# Minibinder substitutions against a Chloroflexota inorganic diphosphatase

Target, inorganic diphosphatase from Chloroflexota: MTDEPFAIDIVVEWPALTPQRYEWDEGTDRVVPVEREEKFQPPEHYGCVPRAFSAADGELLDVLLLRNDHPYRPGEHVRARLIGVLRRSDGDNKLVVVDPRRSTLTDVAQVEEERRAAMWRWFQRRHVLLRWEGPDAARAVLEDARRVWLLRAGRNEQPWPGSNTSTDSPRCGRLSSWR

Starting binder: QPSEAEKDRRNLARRARRAMRRRGIPRPGEPDPADLPLDELLRLIIAKGLHHLYRRYERRAAQ

The two are predicted to dock like this:
């Protein structure tokens, strides 16, 4: 293992250049097909990070796994290496990872310009500003997302009485309402 | 065979259900998003603060 501080477990949801998008259901550890055919397919493998919620929308943090010779399947779990992040002005940041068994890359700046541009264009349709950042920034994004998940998981496992006991008036209710 | 509009509603309902579960266990008596017609589903999504799902749906439906 050559990347312990940047090791990250991900789930592939939508293999690169394939027409069928899937979305991972953490409760069953299975993927669900998205019924409508997608017009634009991802240029790199698209997936999510278990146990990490994006602060921007409370969804699982999204990730791009760079293509290699392995034919990843929807629902496949990969022990990846974090190499960067695509920052979005709307806060819906996308991690960039590689499979360390098949890549020596350590920084998204080392990815060929054409591949970065393809990822950029795939996201640009949403009228957001984009910026590439390196692995340290990406790790900070991941750590924040794991903290959000922990805060939400603890609340979800208790009988949350927000409506039944009227205990939601403290500041904690704010955090729960947006997630 | 569901229409494209119905596929979009089903995707939205599934995503809303998942988002609500991730934010907390649905409360007794709350409607299942899968059972709602589109206009009620959209109102639920806004009421739950899930505006990112509304925007995602809107972009797709405009295609």
């Amino acid at each position: 293992m050559t990347d312990e501080p940047f090791a990250i477990d991900i789930v592939v949801e939508w293999p690169a250049l394939t027409p069928q998008r899937y979305e991972w259901d953490e409760g069953t550890d299975r993927v669900v097909p998205v019924e409508r055919e997608e017009k634009f397919q991802p240029p790199e493998h698209y997936g999510c990070v278990p146990r990490a919620f994006s602060a921007a929308d409370g969804e699982l943090l999204d990730v791009l796994l760079l293509r290699n010779d392995h034919p990843y399947r929807p629902g496949e779990h990969v022990r990846a290496r974090l190499i960067g992040v695509l920052r979005r002005s709307d806060g819906d940041n996308k991690l960039v990872v590689v499979d360390p068994r098949r890549s020596t890359l350590t920084d998204v700046a080392q990815v060929e310009e054409e591949r970065r541009a393809a990822m950029w264009r795939w996201f640009q349709r949403r009228h957001v500003l984009l910026r590439w950042e390196g692995p340290d920034a990406a790790r900070a994004v991941l750590e924040d997302a794991r903290r959000v998940w922990l805060l939400r998981a603890g609340r979800n496992e208790q009988p949350w009485p927000g409506s039944n006991t009227s205990t939601d008036s403290p500041r904690c209710g704010r955090l729960s309402s947006w997630r | 065979q569901p229409s494209e509009a119905e596929k979009d509603r089903r995707n939205l309902a599934r995503r809303a259900r998942r988002a609500m579960r991730r934010r907390g266990i649905p409360r007794p008596g709350e409607p299942d998003p899968a059972d709602l017609p589109l206009d009620e589903l959209l109102r639920l999504i806004i009421a739950k603060g899930l505006h990112h799902l509304y925007r995602r749906y809107e972009r797709r439906a405009a295609q």

All structures here were computed, so every effect on binding is a prediction rather than a measurement.

## 1. Asp8Leu and Arg22Lys

Asp8Leu with Arg22Lys made the modelled interaction far weaker than that of the starting binder, the first template. Binder Asp8 had formed a salt bridge with target Arg36, while Arg22 bridged target Glu26 and Glu59 and lay against Phe53 and Leu60. Leucine lacks charge and lysine offers fewer hydrogen bonds, so either could have hurt. No reliable pose emerged, and the template stayed.

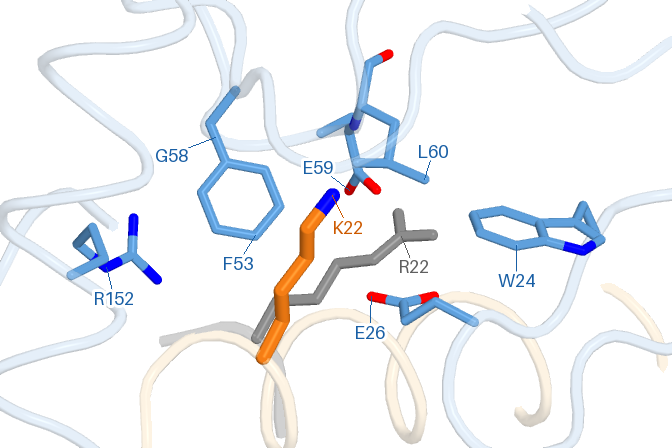
Arg22Lys overlaid on the template pose near target Glu26, Phe53, Glu59 and Leu60, with the old side chain gray, the new one orange and target residues blue. Here and below, any dashes link polar atoms that lie close in one sampled model; the text follows the consensus of the predictions, so the two can differ.

## 2. Asn11Glu and Arg18Ala

With Asn11Glu and Arg18Ala, the modelled interaction weakened sharply. In the template's first helix, Asn11 hydrogen-bonded to the backbone of target Glu35, and Arg18 paired with target Glu23. Glutamate may have been too long for that backbone site, or alanine too small for its own. The candidate had no dependable placement and was dropped.

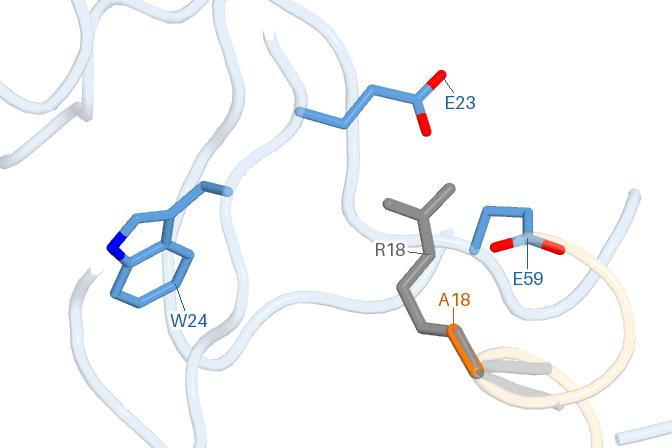
Arg18Ala on the template pose, beside target Glu23, Trp24 and Glu59.

## 3. Asp8Tyr and Lys48Thr

Combining Asp8Tyr and Lys48Thr gave a much weaker modelled interaction and an uncertain pose. Lys48, in the binder's second helix, had made no lasting target contact. Losing Asp8's charge pairing with target Arg36 was therefore the more obvious suspect, though it was not tested alone. Neither substitution was kept.

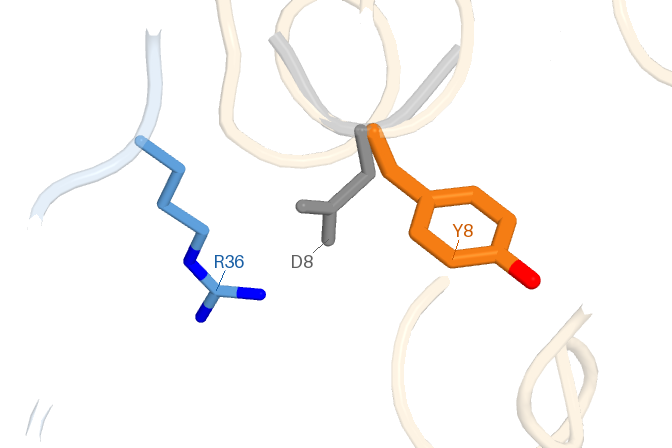
Asp8Tyr on the template pose, beside target Arg36.

## 4. Asp8Glu and Arg15Lys

Asp8Glu plus Arg15Lys left the modelled interaction far weaker, and the template stood. Both substitutions preserved the charges that had paired Asp8 with target Arg36 and Arg15 with target Glu23. Yet the binder could not be placed with confidence, suggesting that side-chain length or shape mattered at one or both sites.

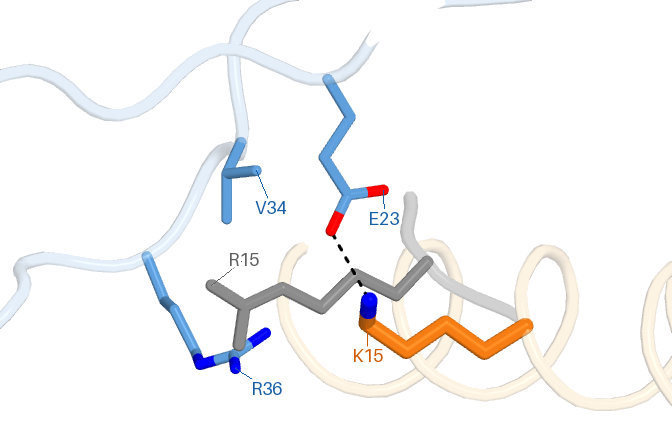
Arg15Lys with target Glu23, Val34 and Arg36.

## 5. Arg10Glu and Arg15Gln

The modelled interaction became much weaker with Arg10Glu and Arg15Gln. The template's arginines had formed salt bridges with target Glu35 and Glu23, respectively. Reversing one charge and neutralizing the other probably cost attraction to this acidic surface. The candidate found no convincing pose and was set aside.

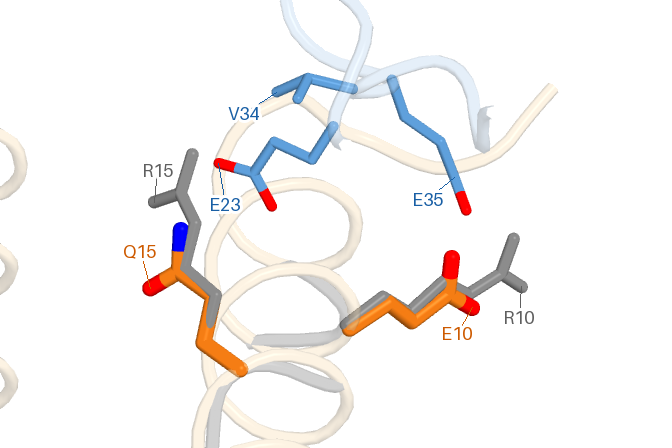
Arg10Glu and Arg15Gln on the template pose, near target Glu23, Val34 and Glu35.

## 6. Arg14Pro and Arg27Lys

Arg14Pro and Arg27Lys greatly weakened the modelled interaction and were discarded. Binder Arg14 had bridged target Glu23 and rested on Val32, whereas Arg27, in a loop, had no regular partner. Proline removes the charge and tends to break helices, which plausibly explained why no trustworthy pose remained.

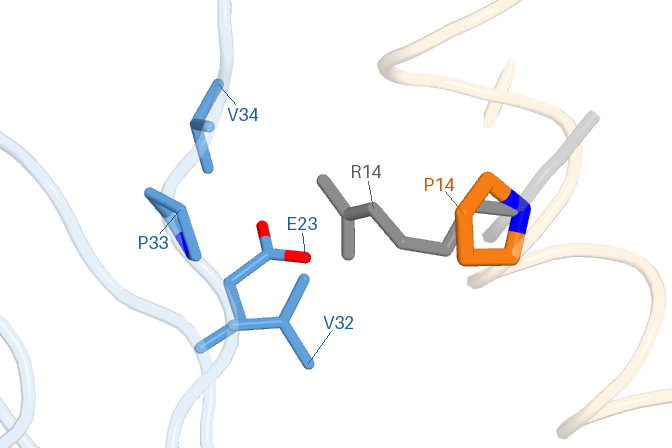
Arg14Pro on the template pose, near target Glu23, Val32, Pro33 and Val34.

## 7. Lys7Glu

Lys7Glu alone made the modelled interaction weaker. Lys7 had lain against target Glu35 and Arg36, but the candidate took a different pose, in which Glu7 formed a salt bridge with target Arg126. Repulsion from Glu35 may have disfavored the original arrangement. The template kept its lysine.

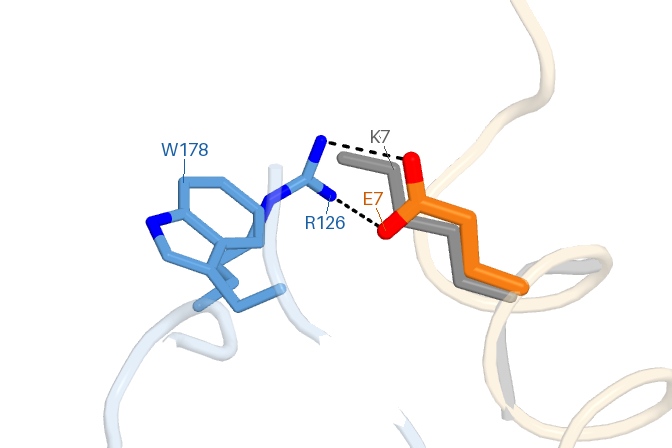
Lys7Glu near target Arg126 and Trp178, with the old binder overlaid on the new pose.

## 8. Arg14Trp and Arg22Gln

A far weaker modelled interaction followed Arg14Trp and Arg22Gln. Neither neutral replacement could supply the salt bridges from Arg14 to target Glu23 or from Arg22 to target Glu26 and Glu59. Those losses probably contributed, but the pose was too uncertain to interpret. The template was unchanged.

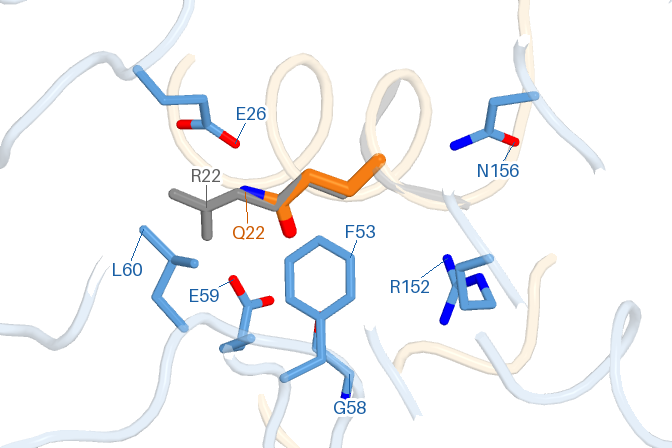
Arg22Gln on the template pose, among target Glu26, Phe53, Glu59 and Leu60.

## 9. Arg15Tyr and Arg23Lys

Under Arg15Tyr and Arg23Lys, the modelled interaction weakened severely. Binder Arg15 had paired with target Glu23, and binder Arg23 had hydrogen-bonded to the backbone of target Asp57. Tyrosine gave up the charge, and lysine may not have reached that backbone. Lacking a credible pose, the candidate went no further.

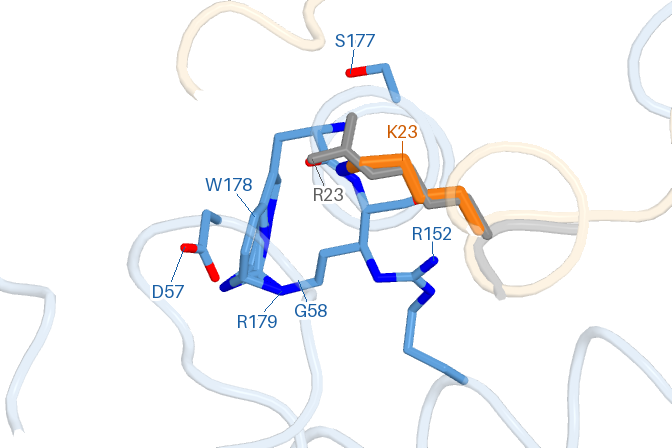
Arg23Lys on the template pose, near target Asp57, Gly58 and Arg152.

## 10. Gly24Leu and Arg27His

Gly24Leu together with Arg27His produced a much weaker modelled interaction, with no settled pose. The contacts did not explain this, since Gly24 had only grazed target Asn156 and Arg27 had no stable partner. The binder's loop may have needed glycine's flexibility. Both original residues stayed.

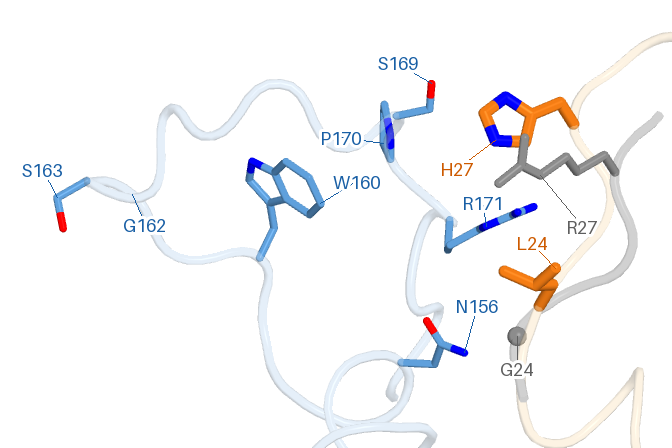
Gly24Leu and Arg27His near target Asn156, Trp160 and Gly162.

## 11. Asn11Ser and Arg60Lys

The pairing of Asn11Ser and Arg60Lys made the modelled interaction far weaker and was rejected. Arg60, in the binder's third helix, had hydrogen-bonded to target Arg36 and Glu37 and formed a salt bridge with Glu38. Lysine may not have sustained that network, or serine may have fallen short of the target Glu35 backbone. No reliable pose was available to distinguish these explanations.

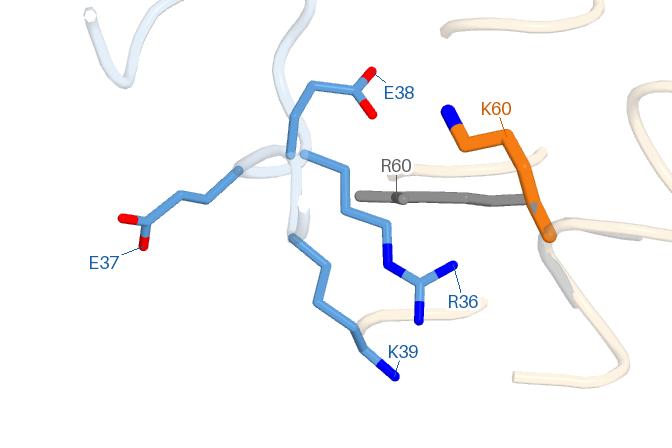
Arg60Lys on the template pose, beside target Arg36, Glu37 and Glu38.

## 12. Arg15Leu

On its own, Arg15Leu weakened the modelled interaction. Leucine only brushed target Glu23, the arginine's former salt-bridge partner. As the pose shifted, binder Arg18 gained a bridge to target Glu59, but Asn11 lost its bond to target Glu35 and Arg22 its bridge to target Glu26. Arg15 thus appeared to hold the helix in position, despite its proximity to the like-charged target Arg21, and it was retained.

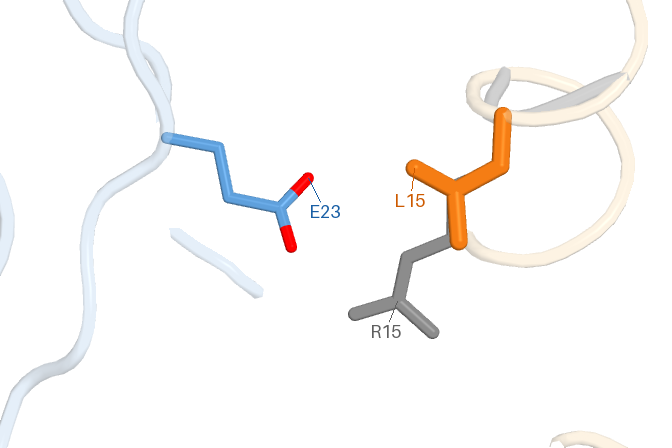
Arg15Leu beside target Glu23, with the old binder overlaid on the new pose.

## 13. Arg18Ile and Pro26Gly

With Arg18Ile and Pro26Gly, the modelled interaction grew stronger, and this candidate became the template. Arg18's salt bridge with target Glu23 gave way, in a shifted pose, to Ile18 resting against target Asp25. Binder Arg60 gained a hydrogen bond to the backbone of target Arg36. Loop position 26 had no steady contact before or after. Isoleucine's fit or glycine's flexibility could have helped, but their effects were not separated.

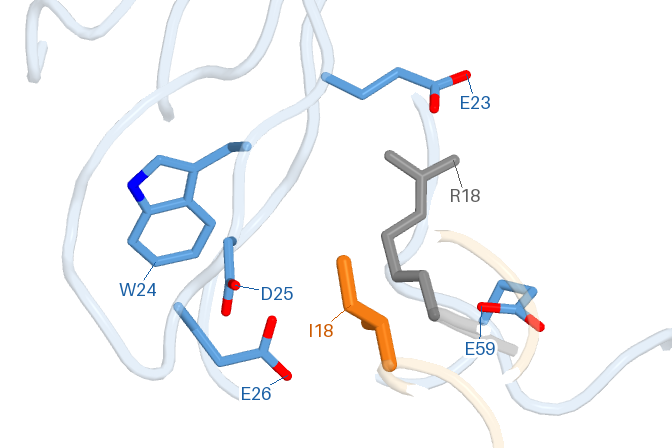
Arg18Ile with target Glu23, Trp24, Asp25 and Glu26.

## 14. Ile18Ala and Lys48Tyr

Ile18Ala and Lys48Tyr made the modelled interaction much weaker than the new template's, which remained in place. Alanine removed most of the side chain that had met target Asp25, while Lys48 had no persistent target contact to lose. Position 18 may have needed bulk, although an effect of tyrosine could not be excluded. The pose was indeterminate.

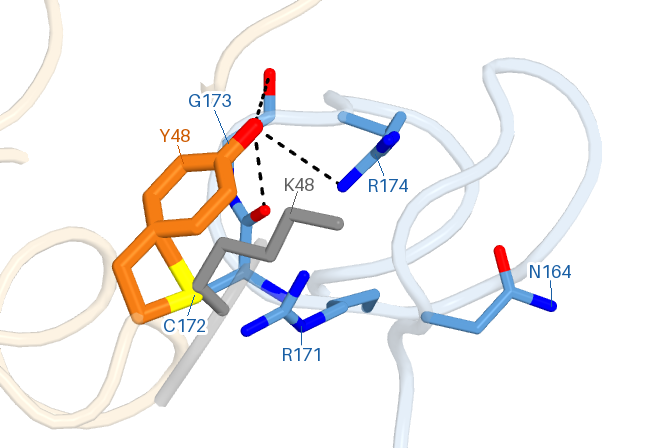
Lys48Tyr near target Asn164, Arg171 and Arg174.

## 15. Glu30Asp

Glu30Asp strengthened the modelled interaction and was carried forward. Glu30, in the binder's loop, had lacked a steady partner, whereas Asp30 lightly touched target Trp160 and Pro161. The pose shifted, bringing binder Arg17 against target Gly162, Met20 against Trp160, and Asp32 against Pro161. The shorter side chain probably let this target loop settle closer to the binder.

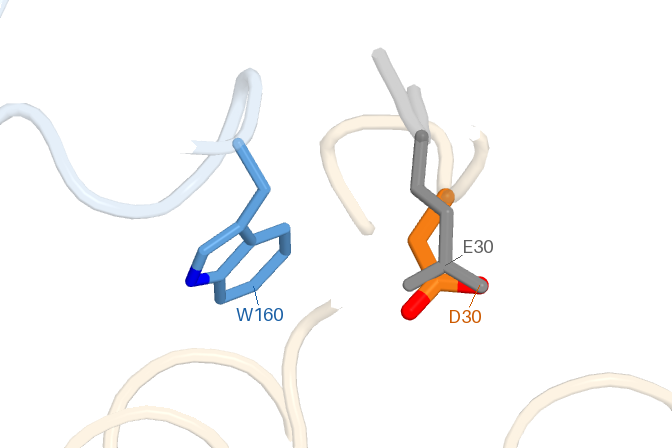
Glu30Asp beside target Trp160, with the old binder overlaid on the new pose.

## 16. Arg22His

Arg22His alone was enough to make the modelled interaction far weaker, leaving no dependable pose. Arg22 had bridged target Glu26 and Glu59 while lying against Phe53 and Leu60. Shorter and mostly neutral, histidine presumably could not serve both roles. The template kept arginine.

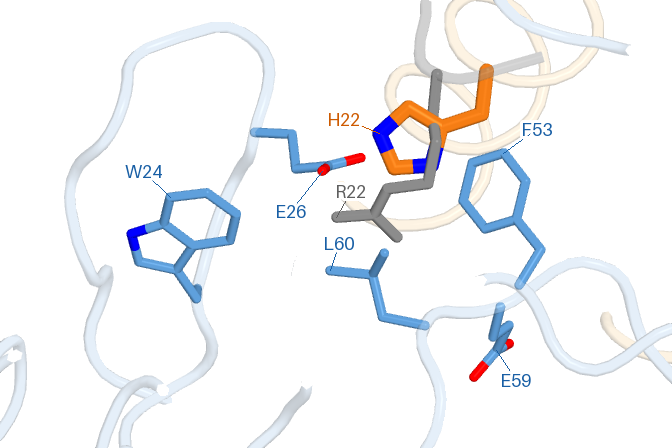
Arg22His among target Glu26, Phe53, Glu59 and Leu60.

## 17. Asn11Asp and Asp32Asn

The modelled interaction became stronger with Asn11Asp and Asp32Asn, and both entered the template. Asp11 kept the hydrogen bond to target Glu35's backbone, added one to Arg36's backbone, and nestled against Val34 and Glu35. Its short carboxylate probably suited the backbone NH groups there. Asn32 preserved contact with target Pro161 and Gly162, and binder Arg22 gained a bond to the backbone of target Trp24. Neither substitution could be credited alone.

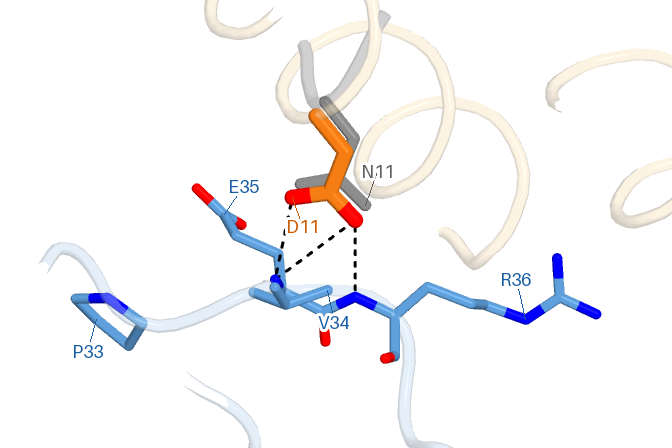
Asn11Asp with target Pro33, Val34, Glu35 and Arg36.

## The resulting design

Candidate 17 was the best overall, carrying Asn11Asp, Arg18Ile, Pro26Gly, Glu30Asp and Asp32Asn. Its modelled interaction was far stronger than the starting binder's, and its interface was predicted with confidence.

Final binder: QPSEAEKDRRDLARRARIAMRRRGIGRPGDPNPADLPLDELLRLIIAKGLHHLYRRYERRAAQ

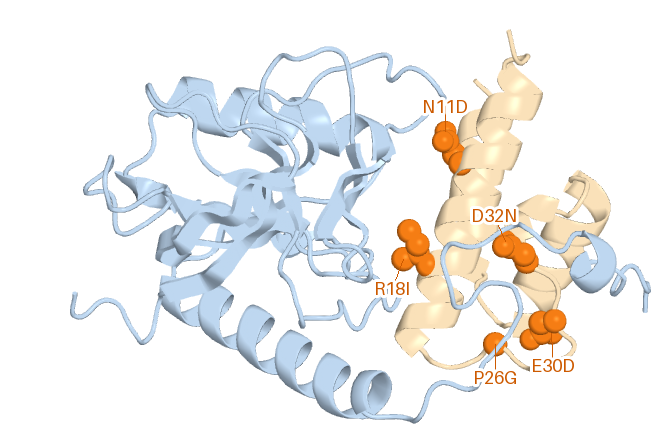
The final complex, with the target pale blue, the binder pale orange and side chains that differ from the start as orange spheres.

## What the predictions favored

The predictions favored a first helix presenting arginines to the target's acidic residues: Arg10 to Glu35, Arg14 and Arg15 to Glu23, Arg21 to Asp25, and Arg22 to Glu26 and Glu59. Single substitutions supported Arg15, Lys7 and especially Arg22. Target Arg36 was met by the binder's acidic Glu4 and Asp8. From the third helix, His52 reached target Glu59, Arg56 reached Glu23, and Arg60 reached Glu38.

Fit appeared to matter alongside charge. The shorter aspartate was favored at binder position 30, beside target Trp160. Aspartate at 11, against the target backbone, and isoleucine at 18 were also favored, though only together with Asn32 and Gly26, respectively.

The predictions argued against an acid at binder position 7 and against replacing Arg15 or Arg22. Paired substitutions also cautioned against altering Asp8, Arg14 or Gly24, placing alanine at 18, or assuming that lysine could stand in for an interface arginine.